Mutating a minibinder against an Ileibacterium valens protein

The target is a dCTP deaminase domain-containing protein from Ileibacterium valens, possibly a single domain of it.

Target sequence: MLVDKQIKELHQSIFLEGYKQQNVKSVSYDVAIRSIYTASDEKEKTELNPGEFVMIATDVKVRVPDNMVISIGQRNSRIRMGLLVDGPKYFPGHETVVFIRAVNLSQDMITLKKGDGIAQLFFDLLPEVPDVTYNN

Starting binder: MEEGFKLIDKFDWEVDDADYDINVFRSEDGKSFLVDVNVANASRSVEEIKKEVKVFAAAFVRYYSGSKSSEYSVRIRIN

This is the structural model for those sequences.
């Protein structure tokens, strides 16, 4: 798992868009909402009712290095309000905006908007470069 | 590979009790998308899976198209 100084040192090889040094934490990178997707709409703000979920495009675009995996982590503030955030692991060679899913598991409506901190990224170095890459 | 379509992205998404293998294809003329999803290890109903897949597909297609939904066609296939 990369620490803060390694994320800062390697940021140009990881982030294609949206890197902000102030978002680097001890062992993670905080991401914010760029846009919110329902089945019918793209929104900058939504009121998420109990049991509803949305997809979120975060504010970062990455190209995952060949020796690395990027994973999605939840934030304590979101867990405490009953918002579950999850997403895939992003494999070596994948170039993409980081997408996540958010689900309201509480009994209250939760407001989500562009610019809100929503998740964090963890960066894990692989012992070896895998034979199969994302881009083939 | 679907004839007349090119793979433009794919995701291995592990969500709750389901494993989704999502393949996003775009037609050669750029006006059509196919979102082909293989589902494994799911205990949820087909209707719950379809609901989730529709939101995933909408997000991925809208990101790649940069356009309103009326400017392209989308087919979703769940296996």
């Amino acid at each position: 798992m990369l620490v803060d100084k390694q994320i800062k040192e390697l940021h140009q090889s990881i982030f294609l868009e949206g890197y902000k040094q102030q978002n680097v934490k001890s062992v993670s990178y905080d991401v914010a909402i760029r846009s919110i997707y329902t089945a019918s709409d793209e929104k900058e703000k939504t009121e998420l009712n109990p049991g509803e979920f949305v997809m979120i495009a975060t504010d970062v675009k990455v190209r995952v290095p060949d020796n690395m995996v990027i994973s999605i982590g939840q934030r304590n503030s979101r867990i405490r309000m009953g918002l579950l955030v999850d997403g895939p692991k992003y494999f070596p060679g994948h170039e993409t905006v980081v997408f996540i899913r958010a689900v309201n598991l509480s009994q209250d409506m939760i407001t989500l908007k562009k610019g809100d901190g929503i998740a964090q990224l963890f960066f894990d170095l692989l012992p070896e470069v895998p034979d199969v890459t994302y881009n083939n | 590979m679907e004839e007349g379509f090119k793979l433009i992205d794919k995701f291995d998404w592990e969500v709750d009790d389901a494993d989704y293998d999502i393949n996003v294809f775009r037609s050669e003329d750029g006006k059509s998308f196919l979102v082909d999803v293989n589902v494994a290890n799911a205990s949820r109903s087909v209707e719950e899976i379809k609901k989730e897949v529709k939101v995933f597909a909408a997000a991925f297609v809208r990101y790649y198209s940069g356009s309103k939904s009326s400017e392209y066609s989308v087919r979703i296939r769940i296996n």

All structures and binding effects here are predictions from modelled interfaces, not measurements.

1. Let's talk about E52R/F56E/A58K/A59R. It is predicted to hurt binding, so the starting design remains the current lead. The variant has no reliable pose, but the lead suggests why: binder E52 forms a salt bridge with target R101, and binder F56 and A59 rest against target M55. The mutations probably set like charges together and push charged groups into a hydrophobic patch.

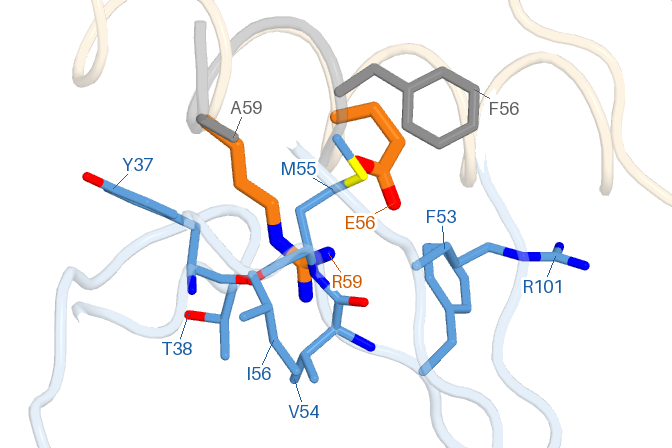
A59R and F56E, laid onto the earlier design's pose near target Y37, M55 and R101, with old side chains gray, new ones orange and target residues blue. Only one of the repeated predictions is pictured each time, with dashes for its possible hydrogen bonds; a bond that most other predictions lack is treated as absent in the text.

2. With V55T/A58K/A59M/Y63E, binding is expected to increase greatly, and this becomes the current lead. All four sit on the binder's first helix. T55 adds target Y37 to its contacts, K58 hydrogen-bonds to the backbone of target T38 and A39, and M59 reaches target F99. Where Y63 only lay against target V97 and F99, E63 forms a salt bridge with target R34 and a hydrogen bond with Y37. The credit cannot be divided here.

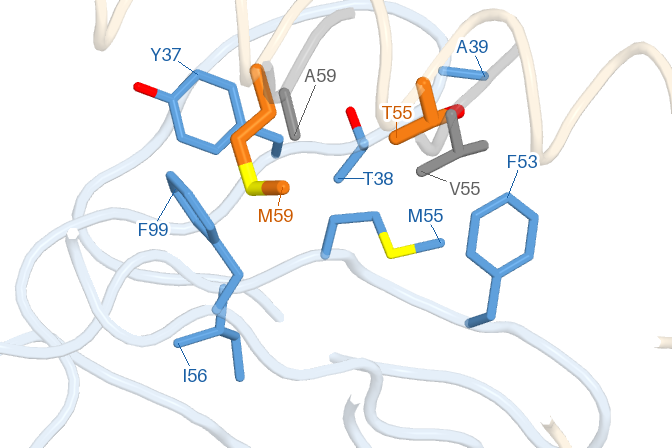
V55T and A59M beside target Y37, F53, M55 and F99.

3. T55V/M59A is likely a major setback, and is dropped. Binder residue 55 loses target M55, and residue 59, now alanine, falls short of target F99. Thinner packing over this hydrophobic surface is a plausible cause.

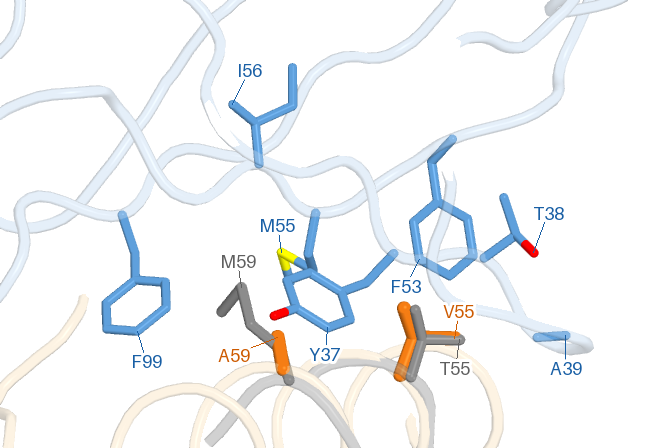
T55V and M59A near target Y37, M55 and F99.

4. For I8V/K10R/V15E/F56I, predicted binding suffers, and the lead stays. Binder V15 lies against target D86 and R101; glutamate there gains a salt bridge with R101 but also faces the acidic D86, which may cancel the benefit. Binder R10 and I56 keep their predecessors' contacts, and position 8 hardly meets the target.

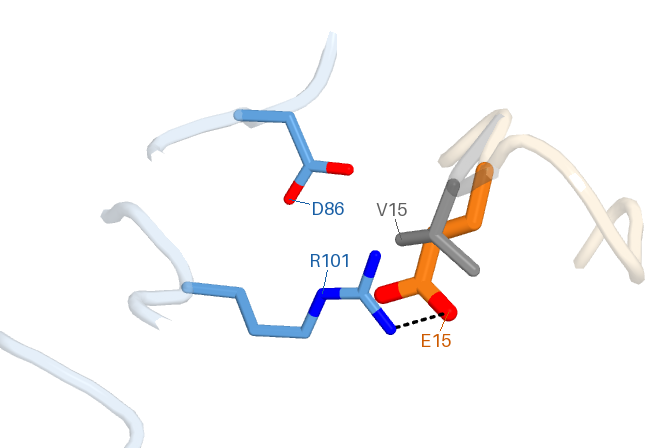
V15E beside target D86 and R101.

5. Take F11V/K51R. It is predicted to weaken binding and is set aside. F11, on the binder's first strand, sits among target Y90, H94 and F99, while valine reaches only P88 and F99. That aromatic cluster probably needs a larger partner, though binder residue 51 also loses target A39.

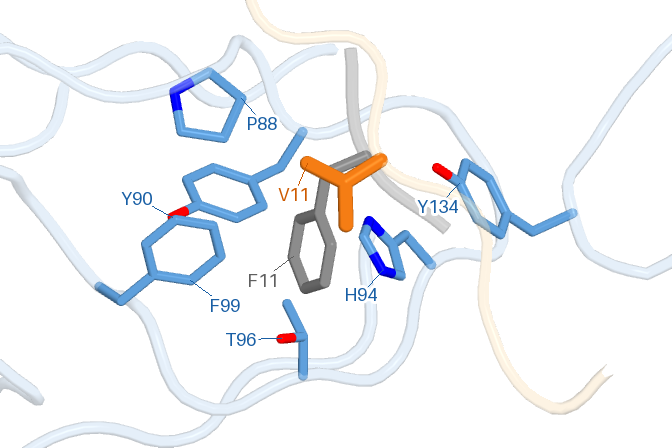
F11V among target P88, Y90, H94 and F99.

6. With K51Q/T55Y, binding is expected to fall sharply, and the model cannot place the variant with confidence. In the lead, which stands, binder T55 is enclosed by target Y37, T38, A39, F53 and M55. Tyrosine is probably too bulky for that space, though K51Q may contribute.

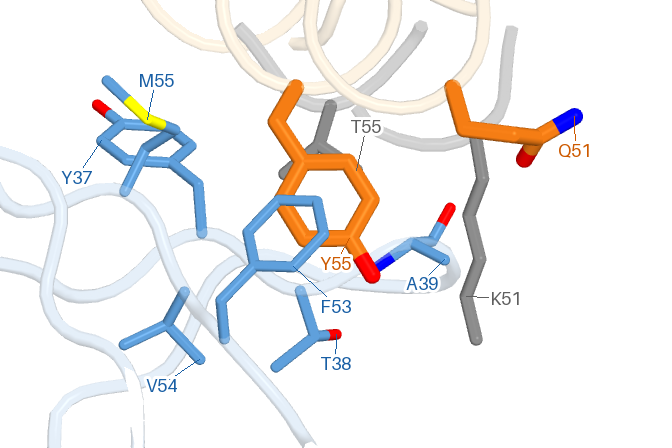
T55Y and K51Q near target Y37, A39, F53 and M55.

7. D12E/R44K is likely an improvement, and becomes the current lead. The contacts don't explain it. Binder residue 12 still only grazes target F91, and loop residue 44 still holds a positive charge near target R101. Binder D16 sheds an unfavorable approach to target D86, but also its salt bridge with R101.

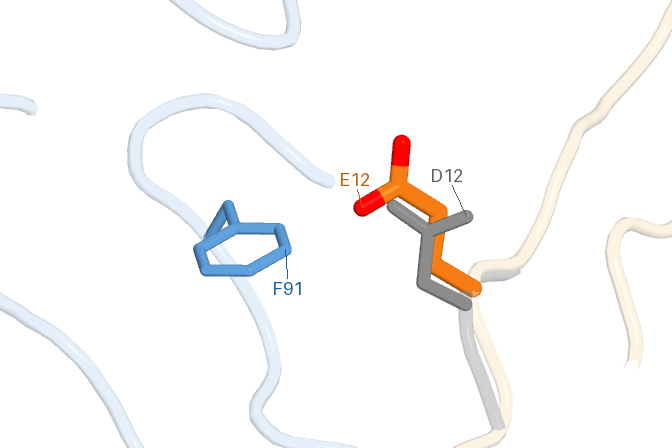
D12E beside target F91.

8. As for E14D/D16I/E63R/K68R, modelled binding worsens, so it is not kept. Arginine at binder position 63 gives up the salt bridge with target R34 and the hydrogen bond with Y37, retaining only F99. That charge reversal is the obvious suspect, although binder residue 16 also loses target L84. Positions 14 and 68 are peripheral.

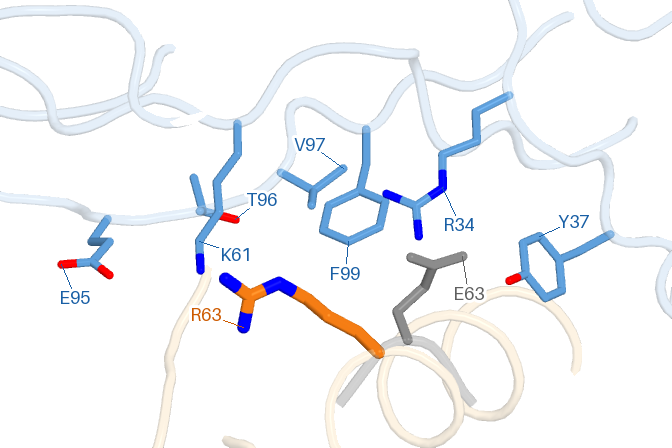
E63R near target R34, Y37 and F99.

9. Consider T55V/M59A again, now on the updated lead. It is predicted to hurt binding badly and is dropped. Binder residue 55 again loses target M55, while residue 59 loses target I56 and F99. The repeat reinforces the packing explanation without separating the two mutations.

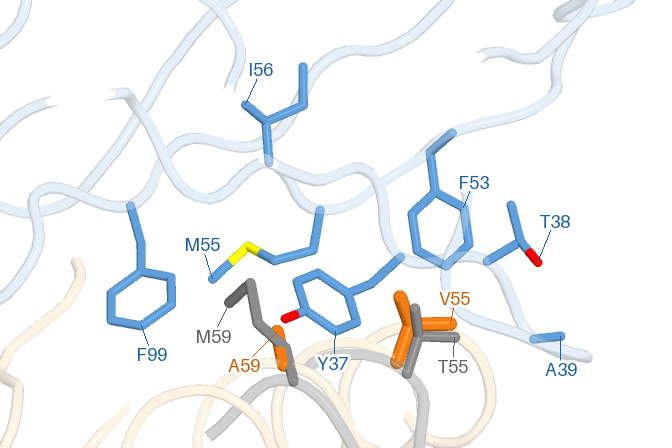
T55V and M59A near target M55, I56 and F99.

10. With K10R/T55V, binding is expected to stay about level, and the lead is unchanged. Binder residue 10 hydrogen-bonds to target Y134 through backbone, which arginine preserves. With binder M59 present, V55 keeps all of threonine's contacts, including target M55. Valine alone therefore seems unlikely to explain the losses in variants 3 and 9.

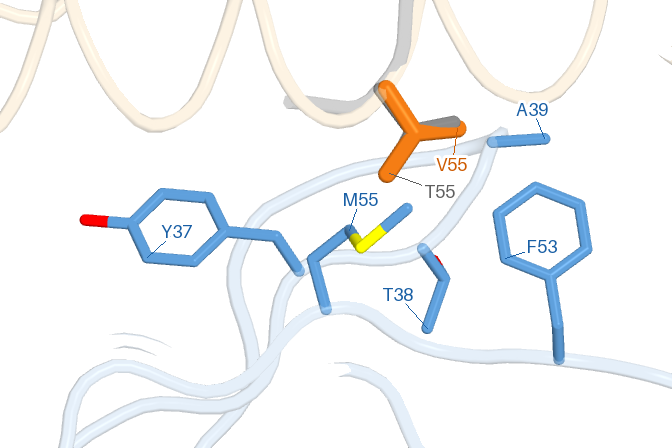
T55V among target Y37, T38, A39, F53 and M55.

11. D9Y/K44Y/T55S/F56M is likely a large step backward, and the lead holds. Binder S55 gains a hydrogen bond to the backbone of target A39 but loses Y37, F53 and M55, suggesting serine underfills the site. Binder residue 9 also trades target H94 for T96, while M56 still meets target M55 and Y44 makes no lasting contact.

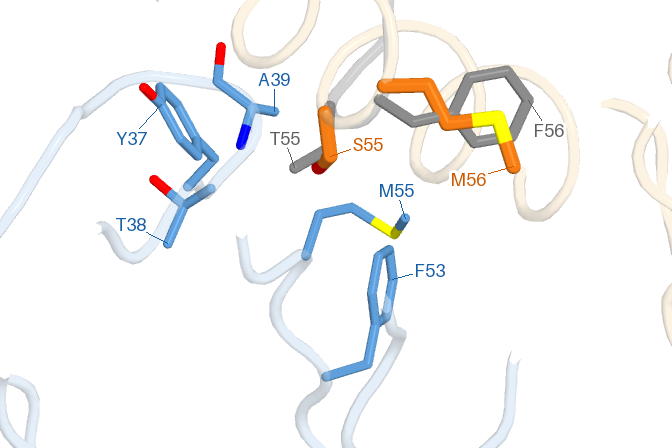
T55S and F56M near target T38, A39, F53 and M55.

12. For T55V/Y72I, predicted binding improves, and this becomes the current lead. Binder V55 touches the same residues as threonine, and position 72, on the fourth strand, has no stable target contact before or after. The gain may be indirect: on the first strand, binder E12 now makes a backbone hydrogen bond with target K89, and binder W13 hydrogen-bonds to target D86.

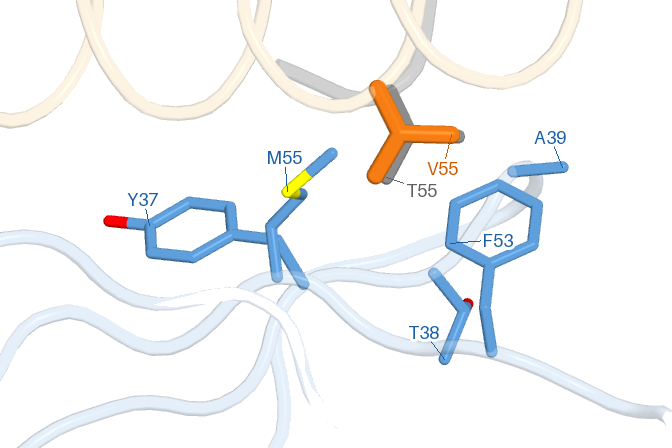
T55V surrounded by target Y37, T38, A39, F53 and M55.

13. Let's turn to E12D/M59A/R62K/E63F. It is predicted to weaken binding severely and is discarded. Binder F63 lies against target R34, V97 and F99 but cannot make glutamate's polar bonds. Binder K62 loses the salt bridge with target E42, A59 loses target I56, A57 and F99, and D12 loses the backbone bond with target K89. No single loss can be blamed.

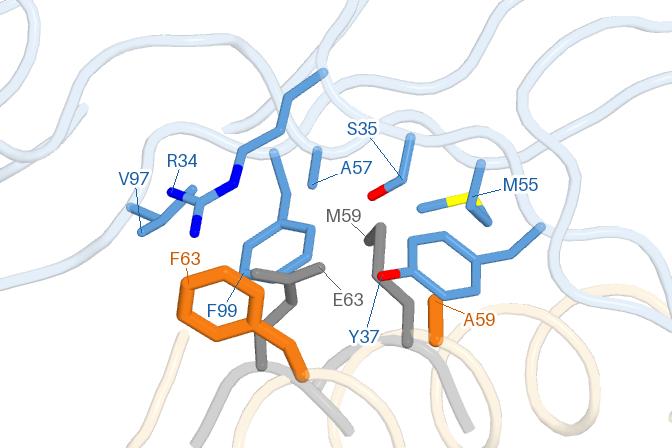
E63F and M59A near target R34, Y37, A57 and F99.

14. With E12A/R62S, binding is expected to decrease, so the lead stays. Binder A12 loses target F91 and the backbone bond with K89, and binder S62 keeps target Y37 but has no charge to pair with E42. Both positions may benefit from a long side chain.

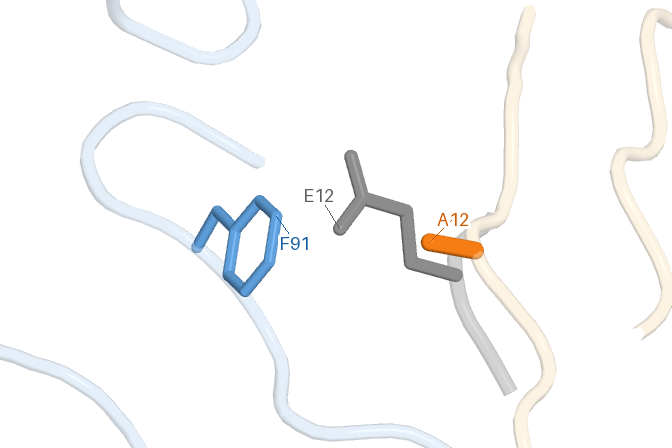
E12A beside target F91.

15. E52D/F56L is likely a serious setback, and is not carried forward. Binder D52 keeps target F53 and the salt bridge with R101, while L56 keeps target M55 but loses F99. The binder's first strand also loses its hydrogen bonds with target K89 and D86. These conservative changes may shift how the whole binder sits.

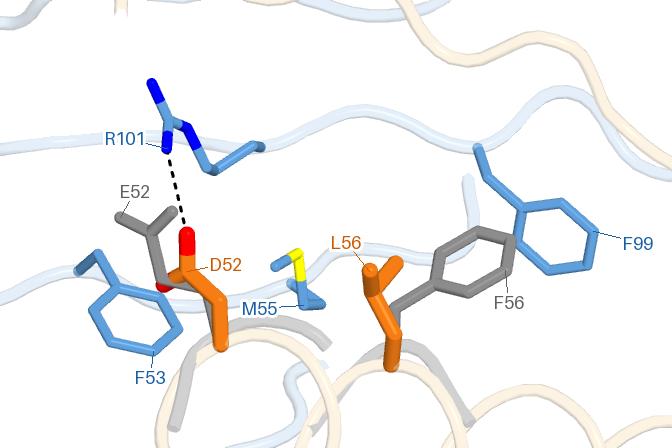
E52D and F56L near target F53, M55, F99 and R101.

16. As for F33Y/M59A, predicted binding is essentially unaffected, and the lead is retained. Binder position 33, on the third strand, has no steady contact with the target either way. Binder A59 loses target M55, I56 and A57 but, unlike in variants 3, 9 and 13, still touches F99. That may explain the tolerance, or Y33 may compensate; methionine is evidently not always required.

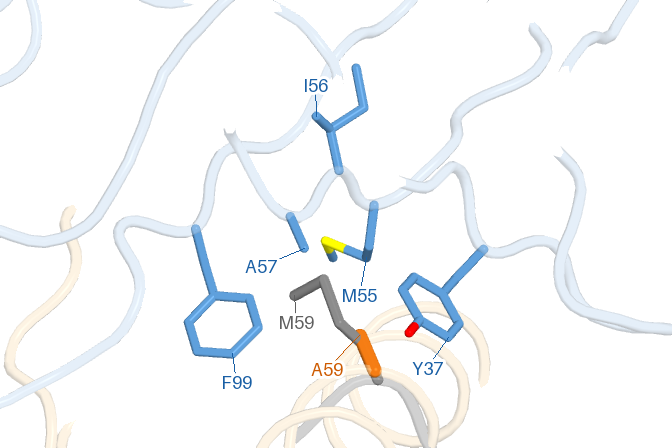
M59A near target Y37, M55, I56, A57 and F99.

The best design is variant 12, which carries D12E/R44K/A58K/A59M/Y63E/Y72I, with position 55 back to valine. It has a confidently modelled interface and is predicted to bind far better than the start.

Final binder: MEEGFKLIDKFEWEVDDADYDINVFRSEDGKSFLVDVNVANASKSVEEIKKEVKVFAKMFVREYSGSKSSEISVRIRIN

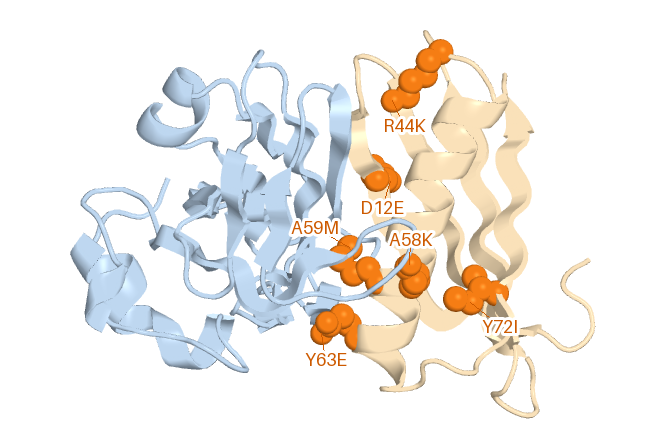
The final complex, with the target pale blue, the binder pale orange and side chains that differ from the start as orange spheres.

The predictions favor a helix that covers the target's Y37, F53, M55 and F99 closely. On the binder, that means valine or threonine at 55, phenylalanine at 56 and preferably methionine at 59. Around this core they favor complementary polar groups: binder E63 for target R34 and Y37, E52 for target R101, R62 for target E42, and K58 for the backbone of target T38 and A39. On the first strand they favor an aromatic residue at 11 against target Y90, H94 and F99, and glutamate at 12 beside target F91. Binder W13, against target D86 and P88, is never varied.

The changes to avoid, all inferred from combined mutations, are tyrosine or serine at binder position 55, charges at 56 and 59, an acid at 15 beside target D86, and positive residues at 52 or 63, where they would face the target's arginines.